# Shaping a nanobody to the helical face of a RidA protein

A helical protein surface poses an awkward chemical problem. Most of its backbone groups are already hydrogen-bonded to each other, and its side chains present a patchwork of charged, polar and greasy groups, each needing a different partner. The site considered here, on a RidA family protein from Streptomyces, is such a surface, bordered by loops.

Target sequence: MTAEVRKVVTGAPWEDQFGYSRAVRLPNGLVLVSGCTSVVGGQIAGGGPYEQAMNSFNVAFGALKQLDMGPEHVVRTRMYITHARDVDEVGRAHKELFDSVRPAASMIIVSGFVDPSLVVEVEVEAFRGDAA

Starting nanobody: QVQLVESGGGLVQVGGSLRLSCVVSGSSSFGGIIGWYRQAPGKRREMVADIYYNGYADYAGSVKGRFTISRDNAKKTSYLQMNNVKPEDTGVYYCRLYSASSYWGQGTQVTVSS

Co-folded model of the target and the binder:
């Protein structure tokens, strides 16, 4: 049997320009989702830190869906924020989305993102054992 | 746990309109992707439309331009507006929440009559 890596490619210009995929699924059922920000359908979706966290995770969920995964399979989240004052809003979004799953999580303060209107970026890792 | 209840189904004439609702309840967030699916007798359940938290939506080609998905995050409700319905739109319509587990509603029957 040929083990294959499945990839999600959205056609966004940066995927070709910088040589990356939206997400990859390894044969063992591990999925890695590239950093997602509040860019939904190719457009910056405005809003405060809570809304941006929700939008960013929704982009990650869209990629998981294409790989036969759901939020219930998420085992790791990383939340990158530009302002320490935004911890509670982003944490609230994370709790609302993941309280029944409780992945390993990090929240990290960074100096900024490519577009200054973006204040949140998230990474998601998921696992589902296909041999089972 | 999360429960989804669809409503608004019924009999509709070809070319007519119908609005379906999906109310989500329980302790889980309404923040995930909401999908509408349908199943005609003897056929596979198929995606009709998905909607993201911010309102960005994707549609199956067979309904694009005729159906509109929307969501009201405050009411934890999604709507499927079905316009210019065709006989092939007949089936049981289900909503699905991608939040914690994939939950399906019980479905609501739509029957398009000539």
């Amino acid at each position: 049997m040929t083990a294959e890596v499945r990839k999600v490619v959205t056609g966004a210009p940066w995927e070709d320009q910088f040589g990356y995929s939206r997400a990859v699924r390894l044969p063992n059922g591990l999925v890695l989702v590239s950093g997602c920000t509040s860019v939904v359908g190719g457009q910056i979706a405005g809003g405060g830190p809570y809304e941006q966290a929700m939008n960013s995770f929704n982009v990650a969920f869209g990629a998981l869906k294409q790989l036969d995964m759901g939020p219930e399979h998420v085992v790791r989240t990383r939340m990158y924020i530009t302002h320490a004052r935004d911890v509670d809003e982003v944490g609230r979004a994370h709790k609302e989305l993941f309280d029944s799953v409780r992945p390993a999580a990090s929240m990290i303060i960074v100096s900024g993102f490519v577009d200054p209107s973006l204040v949140v970026e998230v990474e998601v890792e998921a696992f589902r054992g296909d041999a089972a | 746990q999360v429960q989804l209840v669809e409503s608004g189904g019924g009999l509709v004439q070809v070319g007519g309109s119908l609005r379906l609702s999906c109310v989500v309840s329980g302790s889980s967030s309404f923040g995930g992707i909401i999908g509408w699916y349908r199943q005609a007798p003897g056929k596979r359940r198929e995606m009709v439309a998905d909607i993201y938290y911010n309102g960005y939506a994707d549609y199956a080609g067979s309904v694009k331009g005729r159906f509109t998905i929307s969501r009201d995050n405050a009411k934890k409700t999604s709507y499927l507006q079905m316009n210019n319905v065709k006989p092939e739109d007949t089936g049981v319509y289900y909503c699905r929440l991608y939040s914690a587990s994939s939950y399906w509603g019980q479905g609501t029957q739509v029957t398009v009559s000539s």

Nothing here is measured: every structure and every effect on binding comes from a computational prediction. Residues are numbered sequentially along each chain, without an antibody numbering scheme. Each variant is compared with the baseline, the best design up to that point.

In the starting model, the binder's CDR1 touches target Asn58, Phe61 and Glu96. CDR2 lays tyrosines against target Val40, Gly41, Met54 and Asn58, and forms a salt bridge with Lys65. CDR3 meets target Lys65, Pro71 and Glu72.

## CDR3 and the residues facing target Asn58 and Phe61

If Y98N and S101Y are introduced, the predicted result is a large loss of binding. Binder Tyr98 originally rests against target Lys65 and Pro71, while Ser101 only grazes target Glu72. The variant cannot be placed reliably on the target, so its contacts are unknown. A small, polar asparagine may be a poor substitute for the ring, but the added bulk at 101 could also be responsible.

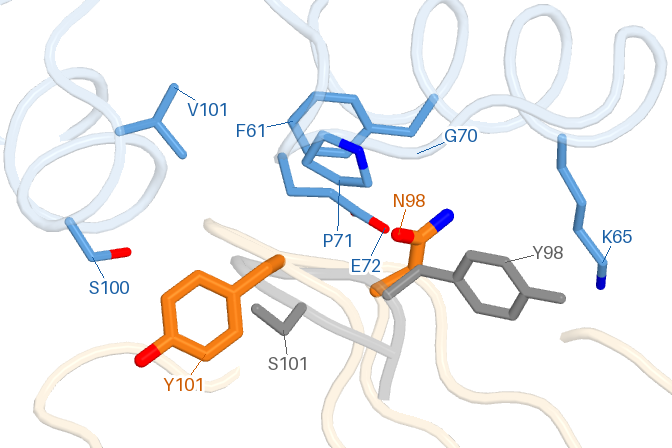
Y98N and S101Y, with old side chains in gray, new ones in orange and target residues, including Lys65, Pro71 and Glu72, in blue. Each close-up shows one of several predicted models, with close polar atoms joined by dashes; a bond that most other predictions lack is treated as absent in the text.

Y52W with A100P greatly weakens modelled binding. In the baseline, binder Tyr52 lies against target Val40 and Asn58, and Ala100 makes a backbone-to-backbone hydrogen bond with target Glu72. Proline lacks an amide hydrogen and restricts the backbone, while tryptophan needs more room than tyrosine. Either could explain why no dependable complex emerges.

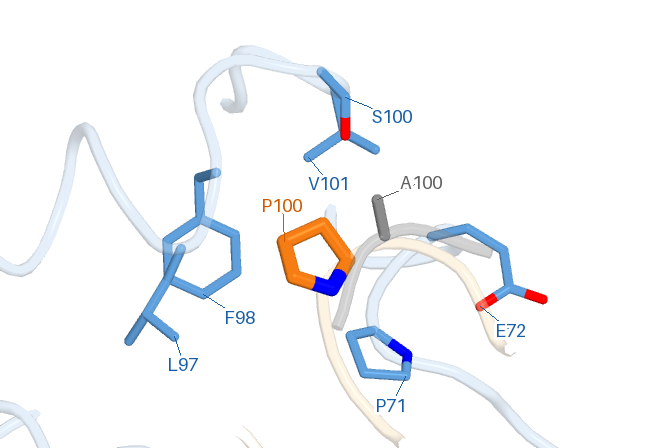
A100P near target Pro71, Glu72 and Leu97.

The Y98T, A100K variant is also built from the starting design, and it is predicted to be by far the weaker binder. Its position on the target is again uncertain. Threonine probably covers less of target Lys65 and Pro71 than tyrosine does, and lysine brings a long, charged chain where alanine had only a methyl group. The two effects cannot be separated.

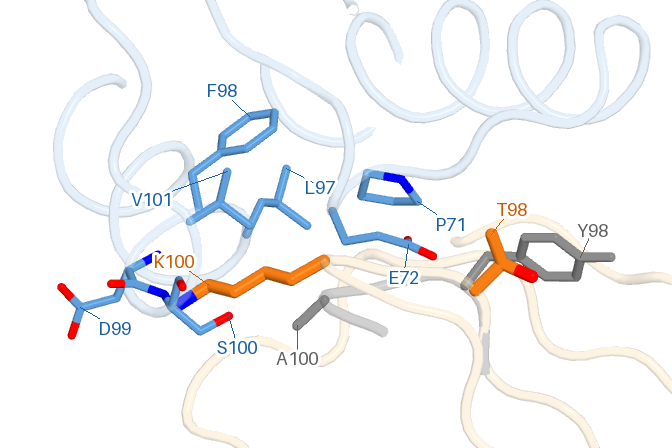
A100K and Y98T, laid onto the earlier design's pose, near target Pro71, Glu72 and Leu97.

With I33L and Y52H, the computed verdict is severe impairment. Binder Ile33 presses against target Phe61, whereas leucine leaves that ring and only brushes Asn58. His52 keeps the tyrosine's partners, target Val40 and Asn58. Elsewhere, binder Ala100 loses its backbone bond to Glu72, Ser29 gains hydrogen bonds to target Tyr50 and Glu96, and Ser99 settles against target Leu97. The lost Phe61 contact may matter, since isomers that branch differently fill different spaces, although histidine could share the blame.

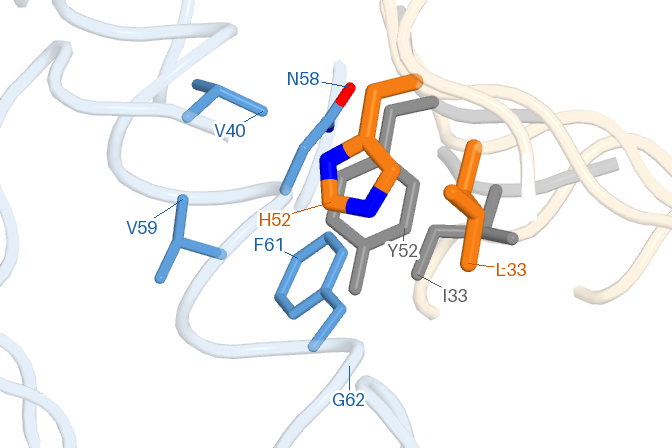
Y52H and I33L with target Val40, Asn58 and Phe61.

## The CDR2 turn and the patch around target Pro71

N54A together with S101G strengthens predicted binding. Binder Asn54 sits against target Val40 and Ala45, which alanine only skims, along with Asn55. Position 101 stays in marginal contact with target Glu72, and Ala100 loses its backbone bond to that residue. These contacts do not explain the gain, though glycine may let CDR3 relax. Both mutations enter the baseline.

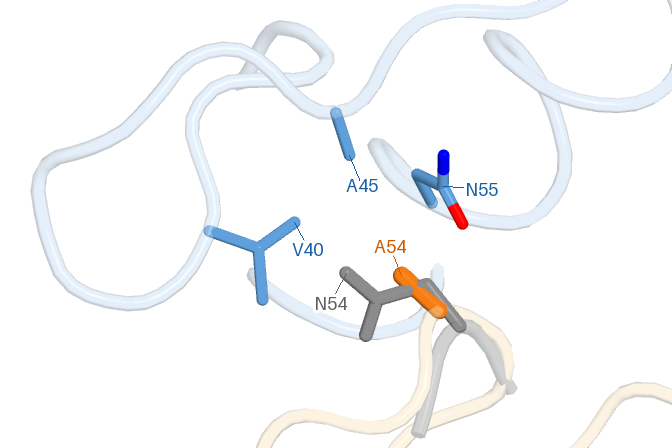
N54A beside target Val40, Ala45 and Asn55.

Built from this new baseline, the D58E, Y98L variant is the stronger binder in the model. Binder position 58 has no lasting target contact with either acid. Tyr98 by now leans only on target Lys65, while leucine reaches both Lys65 and Pro71. Binder Ala100 gains a backbone bond with target Leu97, and Ser102 bonds to target Glu72 through both backbone and side chain. Leucine suits the hydrocarbon of a proline ring and a lysine stem, making it the likelier contributor, though it is not tested alone. Both mutations are carried forward.

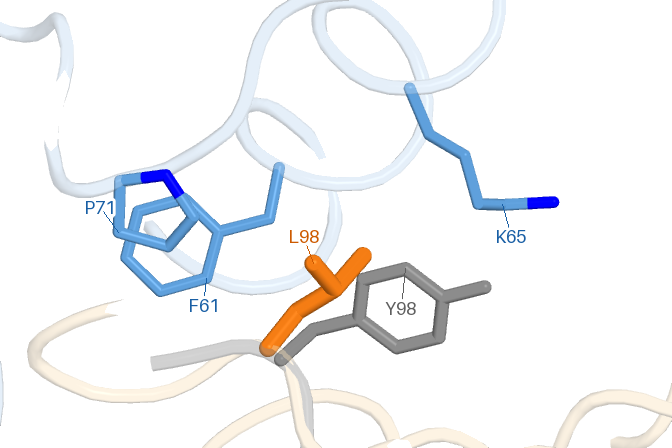
Y98L with target Phe61, Lys65 and Pro71.

If Y52T and A100L are added, binding is expected to fall sharply. The mutations remove the binder ring that covers target Val40 and Asn58, and enlarge the alanine whose backbone now bonds to target Leu97 and Ser100. No trustworthy arrangement results, so lost aromatic packing and a poorly fitting leucine both remain possible causes.

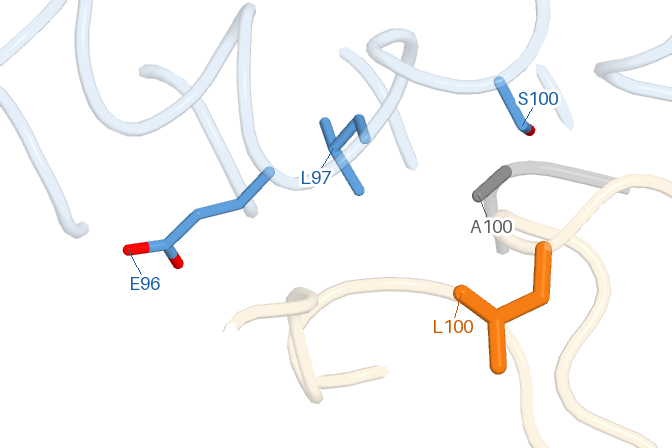
A100L near target Glu96, Leu97 and Ser100.

G101L weakens predicted binding. Binder Gly101 hardly meets target Pro71 and Glu72, whereas leucine rests on target Ser100. Binder Tyr37 gains a hydrogen bond to target Lys65, and Ala100 gains contact with target Phe98. However, Ser102 loses both bonds to Glu72, Ala100 loses its bond to target Ser100, and binder Arg96 approaches the similarly charged Lys65. The extra bulk seems to shift the loop, buying packing at the expense of polar contacts.

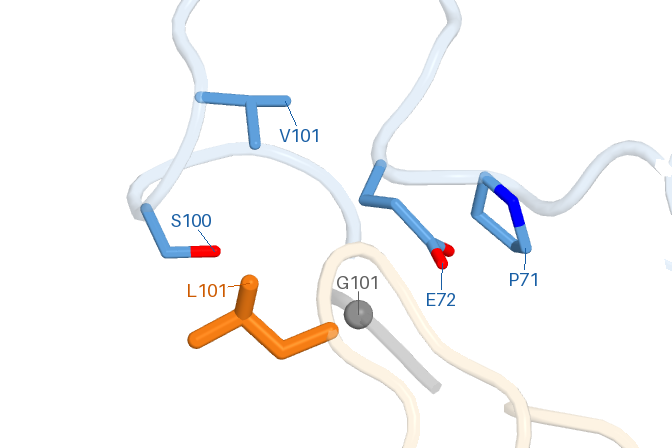
G101L with target Pro71, Glu72, Ser100 and Val101.

## Target Glu72 and the Val40 loop

The Y56F, S102D variant is modelled as a weaker binder than the baseline. Phenylalanine preserves the contact of binder Tyr56 with target Val40 and Gly41. Aspartate, however, replaces the hydrogen bonds of Ser102 with a negative charge next to target Glu72. Repulsion is the more plausible cause, although a role for the lost tyrosine hydroxyl is not excluded.

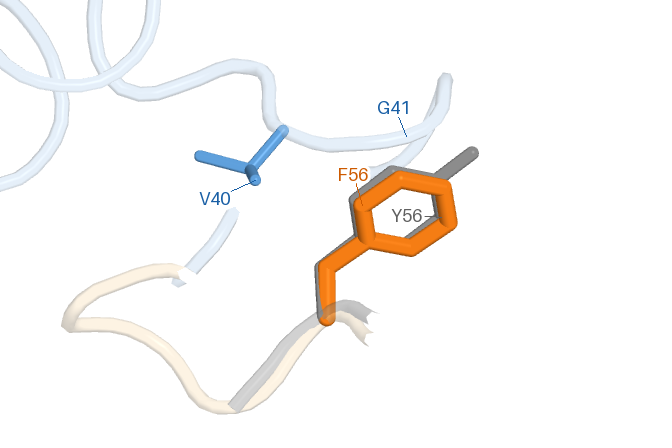
Y56F beside target Val40 and Gly41.

When A54N and Y56D are introduced, the forecast is a major drop in binding. The restored binder Asn54 contacts target Val40 and bonds to the backbone of Val39. Asp56 only fringes target Gly41 and Gly42, where tyrosine covered Val40 and Gly41. Binder Tyr52 also loses Val40, and Ser102 loses its Glu72 bonds. Since the starting design accommodates Asn54, suspicion falls mainly on the short, charged aspartate, which offers this loop little nonpolar surface.

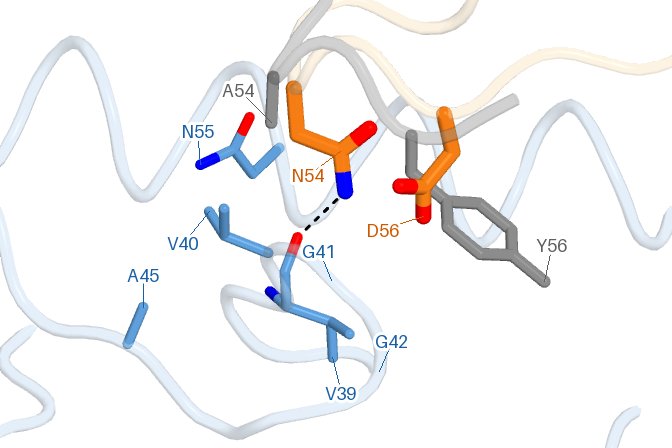
A54N and Y56D along target Val39, Val40, Gly41 and Gly42.

## The target helix from Asn58 to Lys65

G32P drastically weakens computed binding. Binder Gly32 has only glancing contact with target Asn58, Phe61 and Leu97, yet with proline the model finds no convincing bound position. Glycine can adopt backbone angles forbidden to proline, so it may set the loop shape that presents its neighbors, Gly31 and Ile33, to the helix.

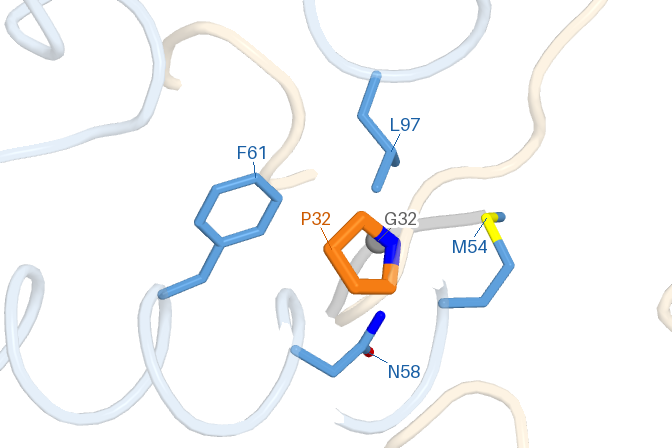
G32P, laid onto the earlier design's pose, near target Met54, Asn58, Phe61 and Leu97.

Made from the same baseline, the D50G, R96S variant is predicted to be much the weaker binder. Glycine abolishes the salt bridge from binder Asp50 to target Lys65, and serine gives up the faint contact of Arg96 with that lysine. Binder Ser102 also loses its backbone bond to Glu72. A new bond from binder Tyr37 to Lys65 and contacts from Ala100 to target Pro71 and Phe98 do not compensate. The lysine probably needs its countercharge, though either mutation could also disturb the nanobody itself.

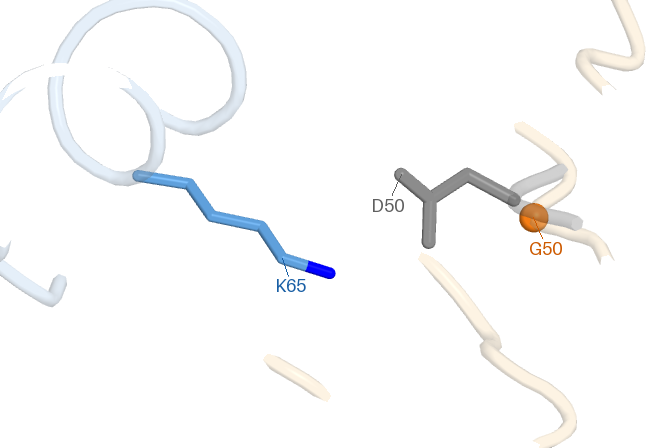
D50G opposite target Lys65.

## The helix end around target Leu97

If A100Q is introduced, the predicted verdict is improvement. Binder Ala100 uses only its backbone to bond with target Leu97 and Ser100. Glutamine keeps the Leu97 bond and reaches the backbone of target Lys95, Glu96, Asp99 and Ser100. It also bonds to the Ser100 side chain and lies along the target from Leu97 to Ser100. The last turn of a helix leaves carbonyl groups without their usual partners, which likely makes a long, neutral hydrogen-bond donor a good match. This single mutation accounts for the gain and joins the baseline.

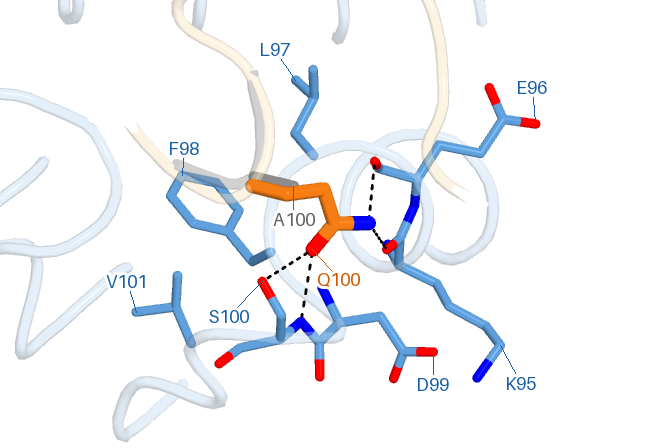
A100Q with target residues Lys95 through Val101.

Y53L with Q100V strongly reduces expected binding. Leucine retains the contact of binder Tyr53 with target Met54 and its backbone bond to Asn58. Valine keeps only packing against target Leu97, losing the glutamine's whole hydrogen-bond network, and binder Ser102 lets go of Glu72. Fresh contacts from binder Ala54 to target Val40 and from Leu98 to target Phe61 fall short. The loss of the amide is the likelier cause.

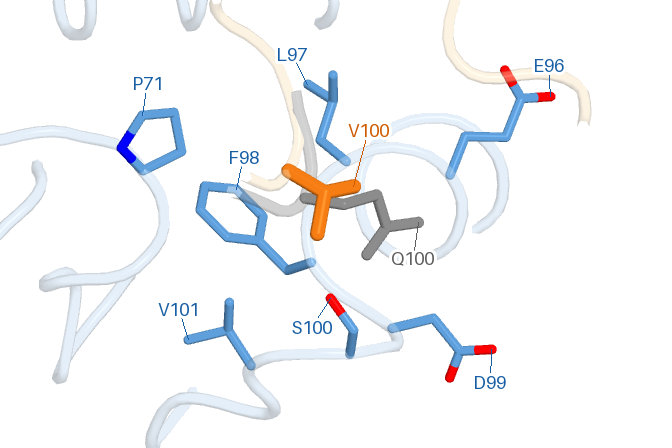
Q100V near target Pro71 and Glu96 through Val101.

## The nonpolar patches at target Met54 and Pro71

The S29F, Y53T variant, built from the Gln100 baseline, is computed to be a far weaker binder. Binder Ser29 lies at the edge of contact with target Glu96, and Tyr53 covers target Met54. The variant has no well-defined placement. A large hydrophobic ring may be unwelcome beside the glutamate, or threonine may be too short to cover the methionine.

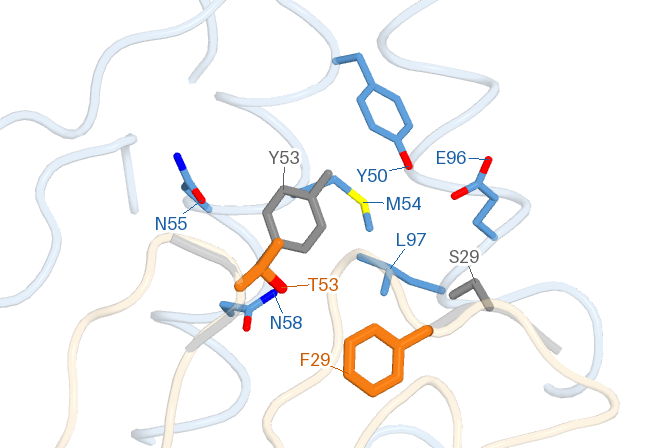
Y53T and S29F, laid onto the earlier design's pose, near target Met54, Asn58 and Glu96.

With L98G alone, the modelled outcome is a steep decline in binding. Binder Leu98 fits against target Lys65 and Pro71, while glycine scarcely reaches Phe61 and Pro71. Binder Ser102 loses both Glu72 bonds, although Tyr37 gains a bond to target Lys65 and Ala54 meets target Val40. This suggests that position 98 needs nonpolar bulk, consistent with the earlier variants carrying asparagine or threonine there.

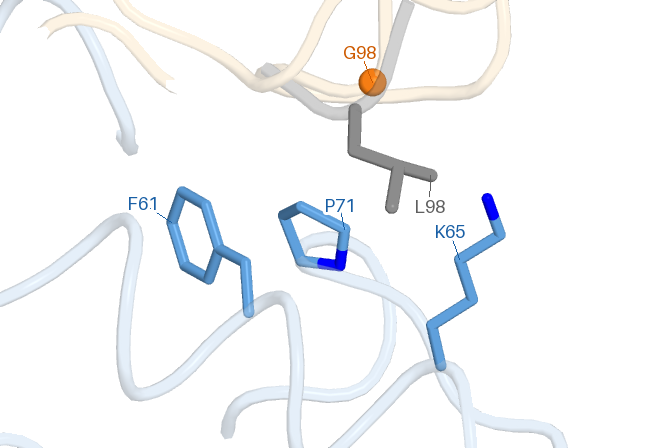
L98G with target Phe61, Lys65 and Pro71.

G31N leaves predicted binding essentially unchanged. Binder Asn31 keeps the glycine's backbone bond to target Asn58, adds a hydrogen bond to Tyr50 and touches Met54. Binder Tyr53 also meets target Glu51, and Glu58 forms a salt bridge with target Lys65. The added contacts bring no clear benefit, perhaps because polar groups must shed water to make them. The baseline keeps Gly31.

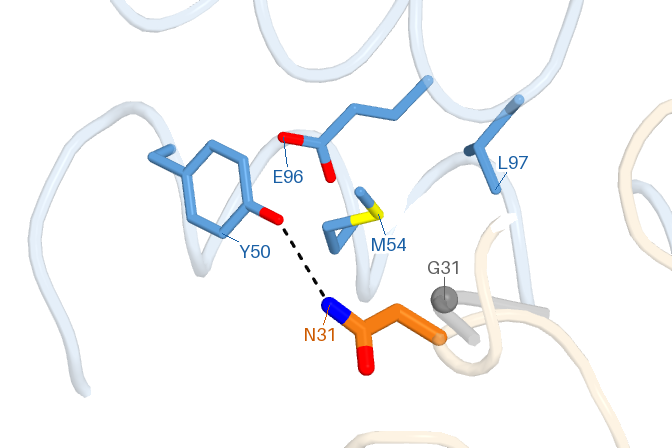
G31N near target Tyr50, Met54, Glu96 and Leu97.

## The whole interface

The best design is the A100Q variant, which also carries N54A, D58E, Y98L and S101G. It is predicted to bind far better than the starting nanobody, and its interface is modelled with confidence.

Final sequence: QVQLVESGGGLVQVGGSLRLSCVVSGSSSFGGIIGWYRQAPGKRREMVADIYYAGYAEYAGSVKGRFTISRDNAKKTSYLQMNNVKPEDTGVYYCRLLSQGSYWGQGTQVTVSS

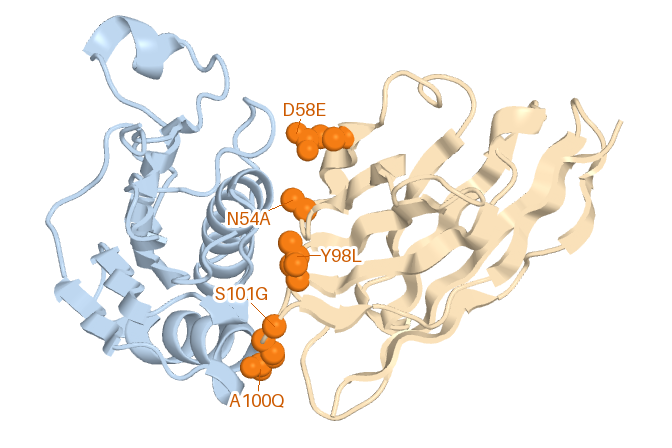
The final complex, with the target in pale blue, the binder in pale orange and side chains that differ from the start as orange spheres.

In CDR3, the predictions favor a substantial nonpolar side chain such as leucine at 98, against target Lys65 and Pro71, and glutamine at 100, bonding to the helix end around target Leu97. They also favor a small residue at 101 and a neutral hydrogen-bond donor such as serine at 102, facing target Glu72.

In CDR1, they favor Gly32, with Ile33 on target Phe61 and backbone bonds to target Asn58, while position 31 accepts glycine or asparagine. In CDR2, they favor Asp50 opposite target Lys65 and the aromatic rings at 52, 53 and 56 over target Val40, Gly41, Met54 and Asn58. The evidence for 33, 102 and the CDR2 positions comes from paired mutations and is less certain.

The changes to avoid, according to the model, are proline at 32, a tiny or small polar residue at 98, bulk at 101 and, more tentatively, an acid at 56 or 102. New contacts alone do not assure better predicted binding, particularly when they displace the hydrogen bonds made by CDR3.